The target is TRAF-interacting protein with FHA domain-containing protein A, from Sorex.

Target sequence: MSYFEEADTEETVTCLQMTLYHPSQQQNEIFQSIKFYNREKLPSSEVVRFGRNSSICRYTFQDRQVSRVQFSLQLFKKFDSSVLSFEIKNMSKKTSLLVDNKELGYLNKMDLPYRCMVRFGDYQFLLEKEDGESLEFFETQFILSPKSLSQENNWPAQKPVPEDGSYSSWCTQDSSPLEMDENEF

Starting design, a minibinder of 68 residues: SYDAQIEVLLGIRRFLRARLLAIKARYKASRSPREREELEREFLRIQAIRRRVIAELKRVRELRRRAQ

Structure prediction before any mutation:
Amino acid sequence: MSYFEEADTEETVTCLQMTLYHPSQQQNEIFQSIKFYNREKLPSSEVVRFGRNSSICRYTFQDRQVSRVQFSLQLFKKFDSSVLSFEIKNMSKKTSLLVDNKELGYLNKMDLPYRCMVRFGDYQFLLEKEDGESLEFFETQFILSPKSLSQENNWPAQKPVPEDGSYSSWCTQDSSPLEMDENEF
Amino acid sequence: SYDAQIEVLLGIRRFLRARLLAIKARYKASRSPREREELEREFLRIQAIRRRVIAELKRVRELRRRAQ
Repeated sequence: MSYFEEADTEETVTCLQMTLYHPSQQQNEIFQSIKFYNREKLPSSEVVRFGRNSSICRYTFQDRQVSRVQFSLQLFKKFDSSVLSFEIKNMSKKTSLLVDNKELGYLNKMDLPYRCMVRFGDYQFLLEKEDGESLEFFETQFILSPKSLSQENNWPAQKPVPEDGSYSSWCTQDSSPLEMDENEF
Repeated sequence: SYDAQIEVLLGIRRFLRARLLAIKARYKASRSPREREELEREFLRIQAIRRRVIAELKRVRELRRRAQ
């Protein structure tokens, strides 16, 4: 008899769901390197960098207006907490990083709340954290929004992150603002 | 708060998982049929508790979602 099924000791990991929007997302390949709807498992010790430089950044954007390293996420465990928290740090000298209504200048940082809007330039990231029991790993999942996230009624989902894996695979380009193709070459 | 409840439950779940893993390791190393049988019973007891913690986590997460 199998006494120790694989699921008997399965460890859940914290998931950071990131819903992305950029007005040019349909016309340009700025998100070409992002695997949407994929859950990527990462060690909690990794400093996750976002930017243009694919040699340094885990997640890259093909957009000259994005700094080589735009911002970073680092996980930590607060004293008296049993779960991982995220710290966001602006790594760009060119642009401020907005976290909800708080502006972060170069190298400024803050702890992320469970749900927040992160913006720089024309980029919008809705970040939503669901805690897991692991302190060694976490997951990222990117979702593409067809509409701007800046207005209360523009968000495609206020539903829980699917723990059963049924989160809507929403990638429509019919209603998104048209991207301007500035660089035909 | 619901976030605090979730944190506590996840800590308990992690502890119970560590116990289950220790039992699995001892079971694999044991040559005693009696010891293996005892470990199997203990595993099932702890797993039942762990399943209740998982169910409570789902309940508290739903409550948090509705309160948002």

All structures and outcomes described here are computational predictions, and none has been confirmed by experiment.

## Trial 1: methionine at position 13

Introduced into the binder, methionine in place of Arg13 gives a lower predicted affinity. Arg13, on the binder's first helix, lies against the target's Glu133 and forms a salt bridge with it. Methionine still rests on Glu133 but has no charge to pair with its carboxylate, and the neighbouring binder residue, Arg14, loses contact with the target's Leu135. Either loss may contribute to the decline. The starting design remains the incumbent, the best design so far.

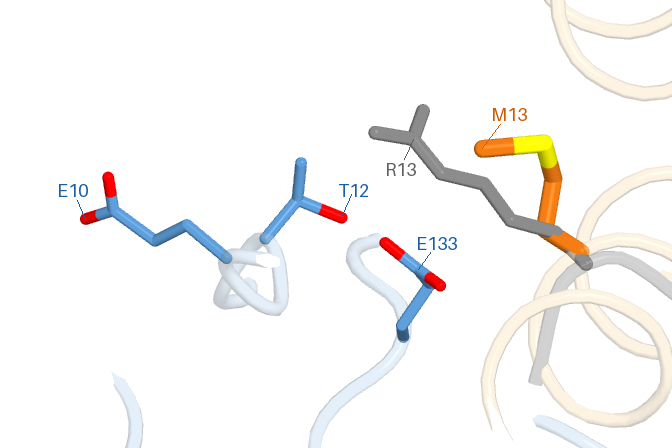
Methionine (orange) in place of the binder's Arg13 (gray), with target residues Glu10, Thr12 and Glu133 in blue. Only one of the repeated predictions is pictured each time, with dashes for its possible hydrogen bonds; the description keeps to bonds found in a majority of the models.

## Trial 2: tyrosine at position 24

Between the incumbent and a variant with tyrosine in place of Lys24, neither is predicted to be the better binder. Lys24, further along the first helix, lies against the target's Phe4, and tyrosine does the same, while the binder's Leu21 loses its contact with the target's Thr9. An aromatic ring is a reasonable partner for phenylalanine, so a gain here may be offset by the loss nearby. The replacement is not kept.

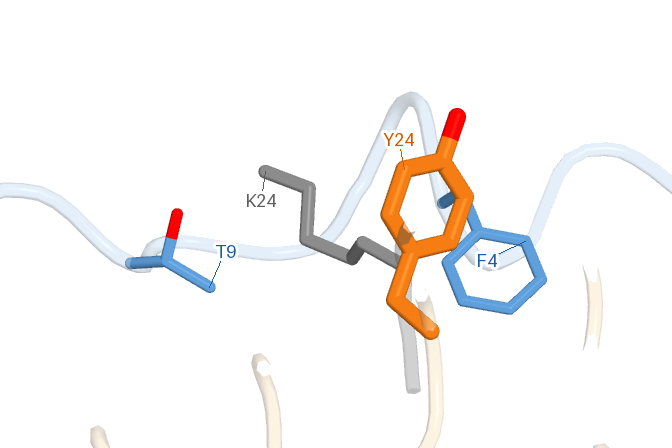
Tyrosine in place of the binder's Lys24, with target residues Phe4 and Thr9.

## Trial 3: lysine at position 21

If lysine were put in place of Leu21, binding would, by prediction, be severely compromised. In the incumbent, this first-helix leucine sits against the target's Thr9. The variant cannot be placed on the target with any confidence, so it offers no new contacts to examine. A plausible reading is that leucine supplies an apolar surface for the threonine, and that a flexible, charged side chain is a poor substitute. Leu21 stays.

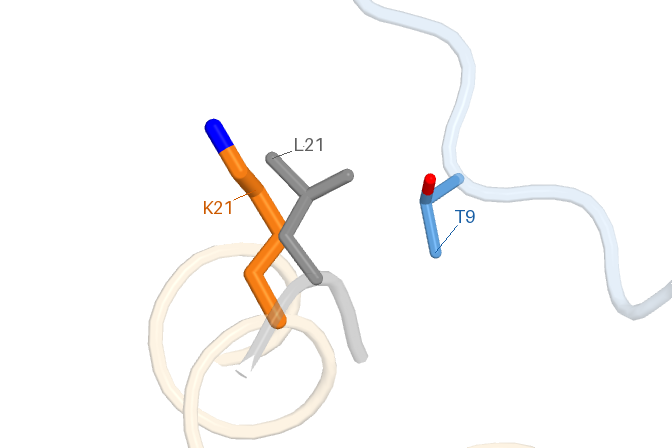
Lysine in place of the binder's Leu21, with the target's Thr9.

## Trial 4: histidine at position 11

With histidine in place of Gly11, the binder is expected to hold the target less strongly. Gly11, on the first helix, only grazes the target's Ser82, whereas histidine presses against that loop residue. Added contact therefore need not help. The binder's Glu7 and Arg14 already form hydrogen bonds with Ser82, and the absence of a side chain at position 11 may let the loop approach comfortably, although neither bond is lost in the variant. Glycine is retained.

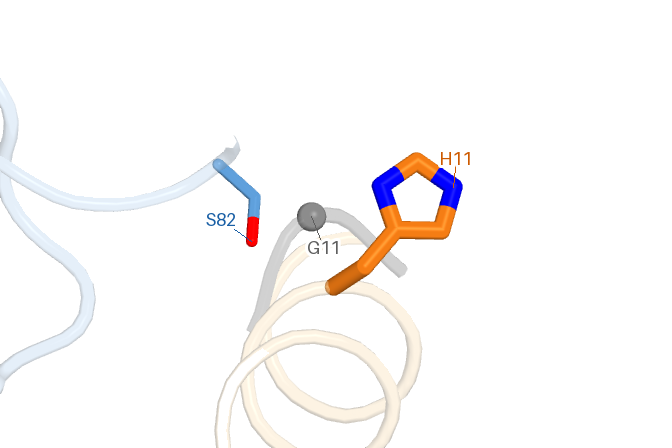
Histidine in place of the binder's Gly11, with the target's Ser82.

## Trial 5: threonine at position 21

In the variant with threonine in place of Leu21, predicted recognition of the target is far poorer. Where leucine meets the target's Thr9 in the incumbent, the variant yields no reliable bound arrangement. Threonine is uncharged, so charge alone cannot account for both results at this position. Lysine and threonine are each more polar than leucine and differently shaped, which suggests that the site depends on leucine's hydrophobic bulk. The incumbent is unchanged.

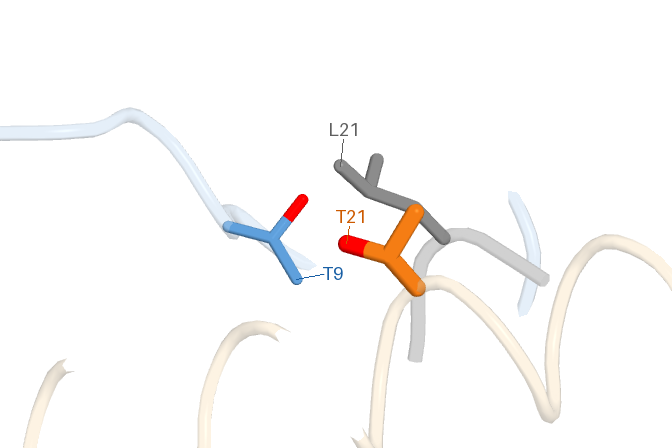
Threonine in place of the binder's Leu21, with the target's Thr9.

## Trial 6: leucine at position 24

Engineered into the incumbent, leucine in place of Lys24 tightens modelled binding. Like lysine, leucine rests against the target's Phe4, and the only change in contacts elsewhere is that the binder's Arg17 no longer leans on the target's Thr9. The gain thus seems to lie in the quality of the Phe4 contact. A compact aliphatic side chain may fit the phenyl ring better than either the charged lysine or the larger, more rigid tyrosine. Leu24 is carried forward in the new incumbent.

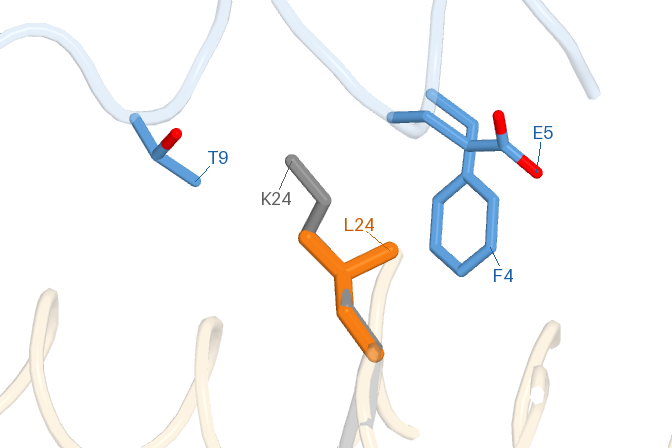
Leucine in place of the binder's Lys24, with target residues Phe4, Glu5 and Thr9, and the earlier binder superimposed on the new pose.

## Trial 7: tyrosine at position 64

Introduced near the end of the binder's second helix, tyrosine in place of Arg64 gives a sharply reduced predicted affinity. Arg64 forms a salt bridge with Glu130, on a strand of the target. Tyrosine cannot supply the positive charge, and the variant's position on the target is too uncertain to interpret. The missing charge is a likely cause, but this trial alone cannot separate it from the bulk of the new ring. Arg64 is kept.

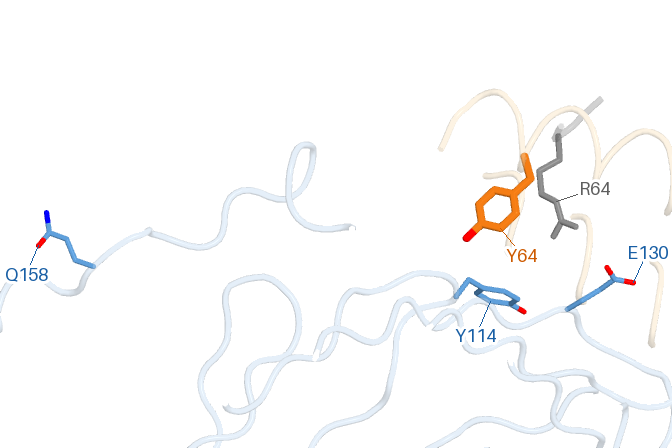
Tyrosine in place of the binder's Arg64, with target residues Tyr114, Glu130 and Gln158.

## Trial 8: threonine at position 64

Of the incumbent and a variant with threonine in place of Arg64, the incumbent is by far the better predicted binder. Threonine makes no lasting contact with the target, so the salt bridge from this position to Glu130 disappears. The binder also shifts: its Arg17 again leans on the target's Thr9, and its Glu7 moves away from the target's Asp131. Since a small neutral residue and a large one both fare much worse, arginine's charge and reach probably matter most here. The replacement is discarded.

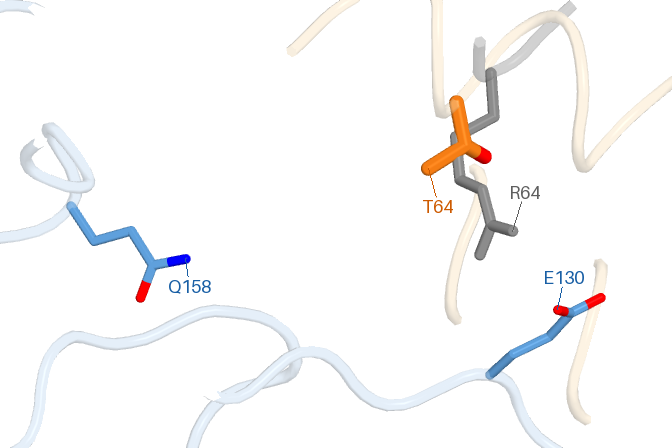
Threonine in place of the binder's Arg64, with target residues Glu130 and Gln158.

## Trial 9: methionine at position 13, with Leu24

If methionine were put in place of Arg13 now that Leu24 is present, computed binding would be essentially untouched. As before, methionine keeps contact with the target's Glu133 but gives up the salt bridge. This time the binder shifts. Its Glu7 settles against the target's Ser81, rearranges its hydrogen bonding with Ser82 and leaves the vicinity of Asp131, while its Asp3 parts from the target's Tyr114. These adjustments may compensate for the lost charge pair, but they bring no net advantage, and Arg13 stays.

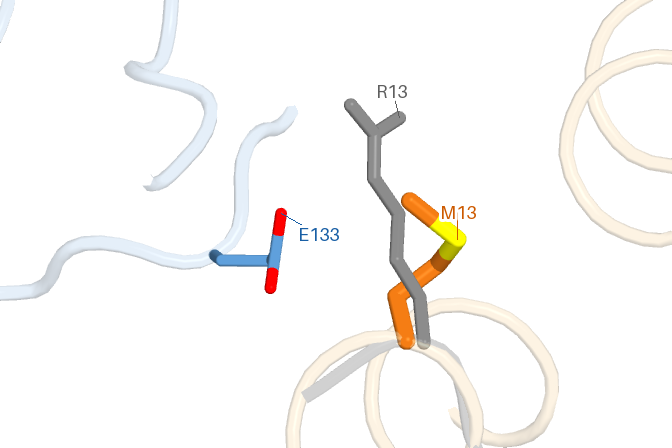
Methionine in place of the binder's Arg13, with the target's Glu133, and the earlier binder superimposed on the new pose.

## Trial 10: glutamine at position 7

With glutamine in place of Glu7, the binder is predicted to hold the target more strongly. Glu7, early in the first helix, forms a hydrogen bond with the target's Ser81 and a backbone hydrogen bond with Ser82, and lies against Val83. It also brings a negative charge close to the target's Asp131. Glutamine, similar in size but neutral, preserves the contacts with that loop and adds a hydrogen bond to the target's Tyr114. Relief of repulsion and the new bond probably both help, though their shares cannot be separated. The design with Gln7 and Leu24 becomes the incumbent.

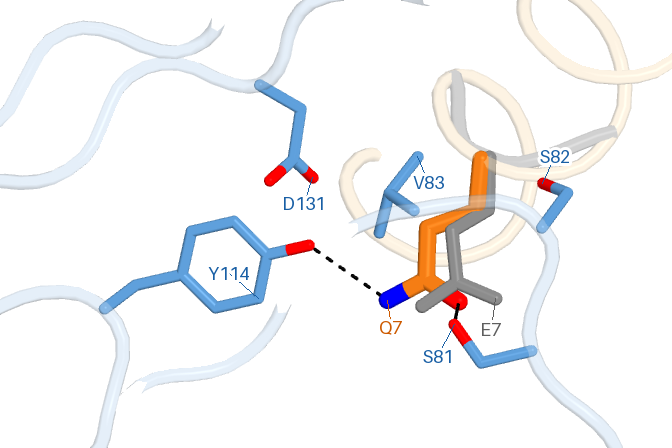
Glutamine in place of the binder's Glu7, with target residues Ser81, Ser82, Val83, Tyr114 and Asp131.

## Trial 11: tyrosine at position 17

In the variant with tyrosine in place of Arg17, modelled recognition of the target is much poorer. From the middle of the first helix, Arg17 donates a hydrogen bond to the backbone of the target's Thr9 and lies along Glu11, with which it forms a salt bridge. No dependable structure of the complex emerges for the variant. Arginine's guanidinium group can serve a backbone carbonyl and a carboxylate at once, a double role that a neutral phenol presumably cannot fill. The incumbent stands.

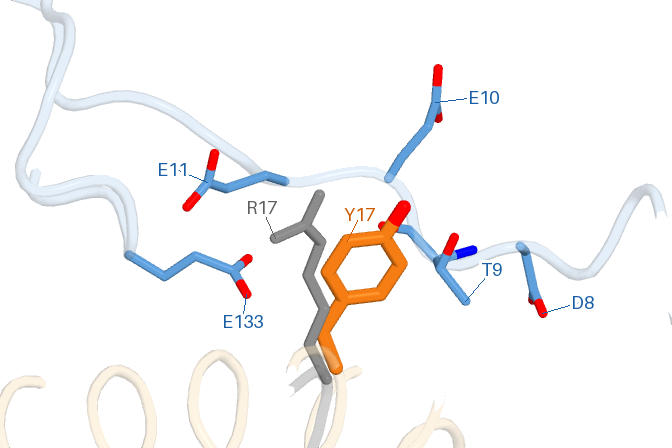
Tyrosine in place of the binder's Arg17, with target residues Asp8 to Glu11 and Glu133, and the variant superimposed on the earlier design's pose.

## Trial 12: methionine at position 13, with Gln7 and Leu24

Engineered into the present incumbent, methionine in place of Arg13 greatly loosens predicted binding. Contact with the target's Glu133 again survives without the salt bridge. Now, however, the binder's Gln7 loses its hydrogen bonds with the target's Ser82 and Tyr114, and the binder's Leu10 leaves the target's Val83. New contacts from the binder's Lys28, Phe43 and Arg64 to the target's Glu6, Asp8 and Tyr114, respectively, do not make up the difference.

The same replacement is thus harmful, neutral or very harmful according to the sequence around it. Its cost appears to depend on how the rest of the interface readjusts, and here it disturbs the hydrogen bonding of Gln7. Arg13 is retained.

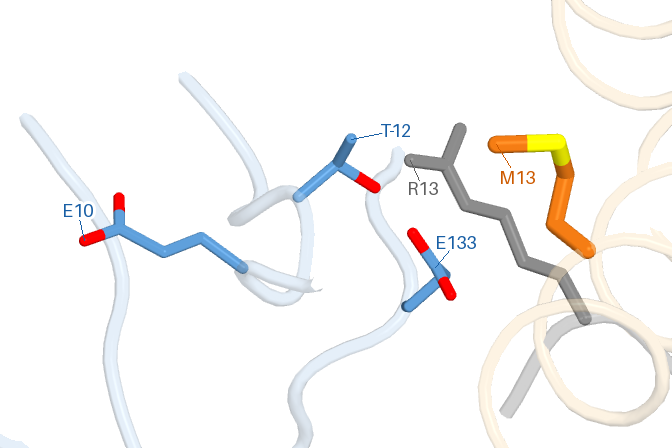
Methionine in place of the binder's Arg13, with target residues Glu10, Thr12 and Glu133.

## Trial 13: phenylalanine at position 57

Introduced into the binder's second helix, phenylalanine in place of Leu57 gives a far lower computed affinity. Leu57 has no persistent contact with the target, and phenylalanine merely brushes the target's Asp131. The larger changes lie elsewhere: the binder's Gln7 loses its hydrogen bonds to the target's Ser81 and Tyr114, and the binder's Leu10 separates from the target's Val83. Meanwhile, the binder's Leu24 and Lys28 gain contacts with the target's Glu6, as does the binder's Phe43 with Asp8. The pattern resembles that of the preceding trial and suggests that the larger ring indirectly unsettles the region around Gln7. Leu57 stays.

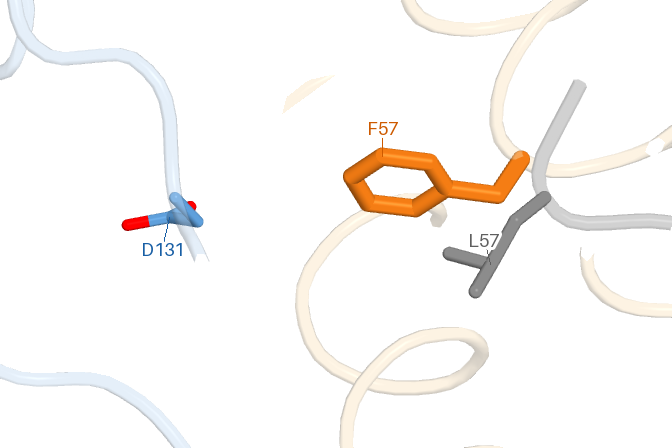
Phenylalanine in place of the binder's Leu57, with the target's Asp131.

## Trial 14: tryptophan at position 27

Between the incumbent and a variant with tryptophan in place of Tyr27, the predictions favor neither. Tyr27, late in the first helix, rests on the target's Phe4, whereas tryptophan rests on the adjacent Glu5. The larger ring seems to trade one contact for another of similar worth, and tyrosine is kept.

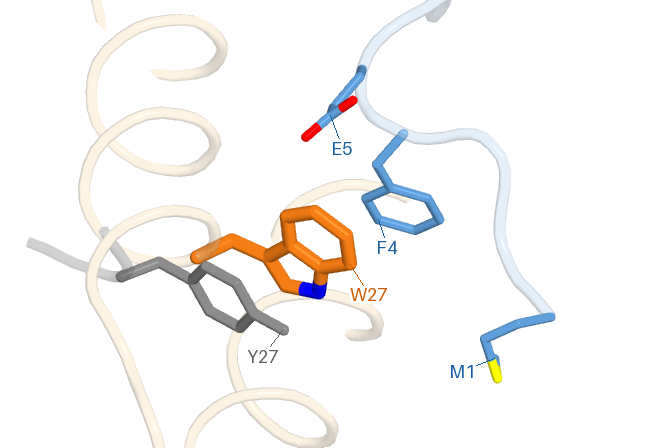
Tryptophan in place of the binder's Tyr27, with target residues Met1, Phe4 and Glu5.

## Trial 15: isoleucine at position 5

If isoleucine were put in place of Gln5, binding would be expected to stay about the same. Neither side chain, near the start of the first helix, engages the target consistently, which probably explains why exchanging a polar residue for a hydrophobic one matters so little. The replacement is not adopted.

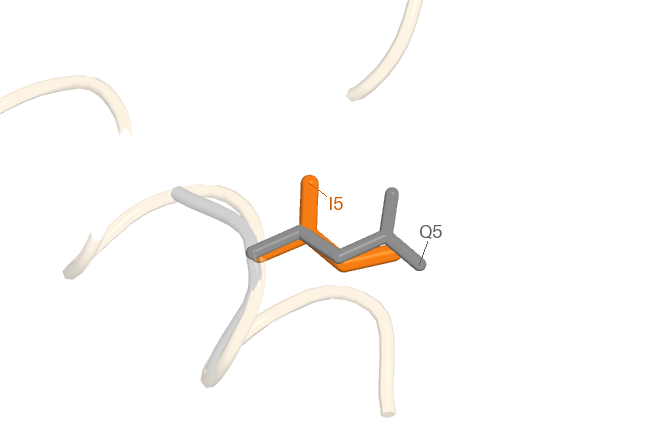
Isoleucine in place of the binder's Gln5, with no target residue near enough to be drawn.

## The resulting design and what the target favors

The best design overall carries glutamine in place of Glu7 and leucine in place of Lys24. It is predicted to bind far better than the starting design, and its interface is modelled with confidence.

Final sequence: SYDAQIQVLLGIRRFLRARLLAILARYKASRSPREREELEREFLRIQAIRRRVIAELKRVRELRRRAQ

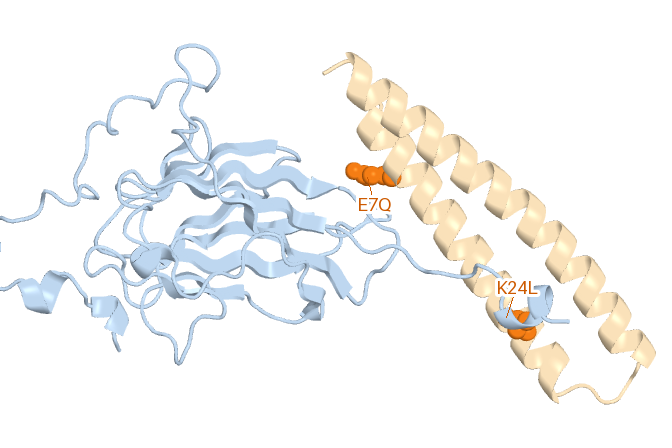
The final complex, with the target in pale blue, the binder in pale orange, and the binder's Gln7 and Leu24 side chains as orange spheres.

The predictions favor a binder that meets this target's acidic residues with arginines. In the final complex, the binder's Arg13 pairs with the target's Glu133, Arg17 with Glu11, Arg51 with Asp8, and Arg61 and Arg64 with Glu130, while the binder's Arg14 and Arg50 form hydrogen bonds to the target's backbone. The case for arginine is strong at positions 17 and 64 and depends on context at position 13; the others are untested.

Near the target's N-terminus, the predictions favor apolar contact, with leucine at binder position 21 against Thr9 and leucine at position 24 against Phe4. Position 27 accepts either tyrosine or tryptophan. Beside the target's Ser81, Tyr114 and Asp131, they favor a neutral hydrogen-bonding side chain at binder position 7, and contact between the binder's Leu10 and the target's Val83 appears worth preserving.

On the binder, the predictions argue against a negative charge at position 7, polar residues at position 21, neutral substitutes for the tested arginines, and added bulk such as histidine at position 11 or phenylalanine at position 57, even when these bring new contacts with the target.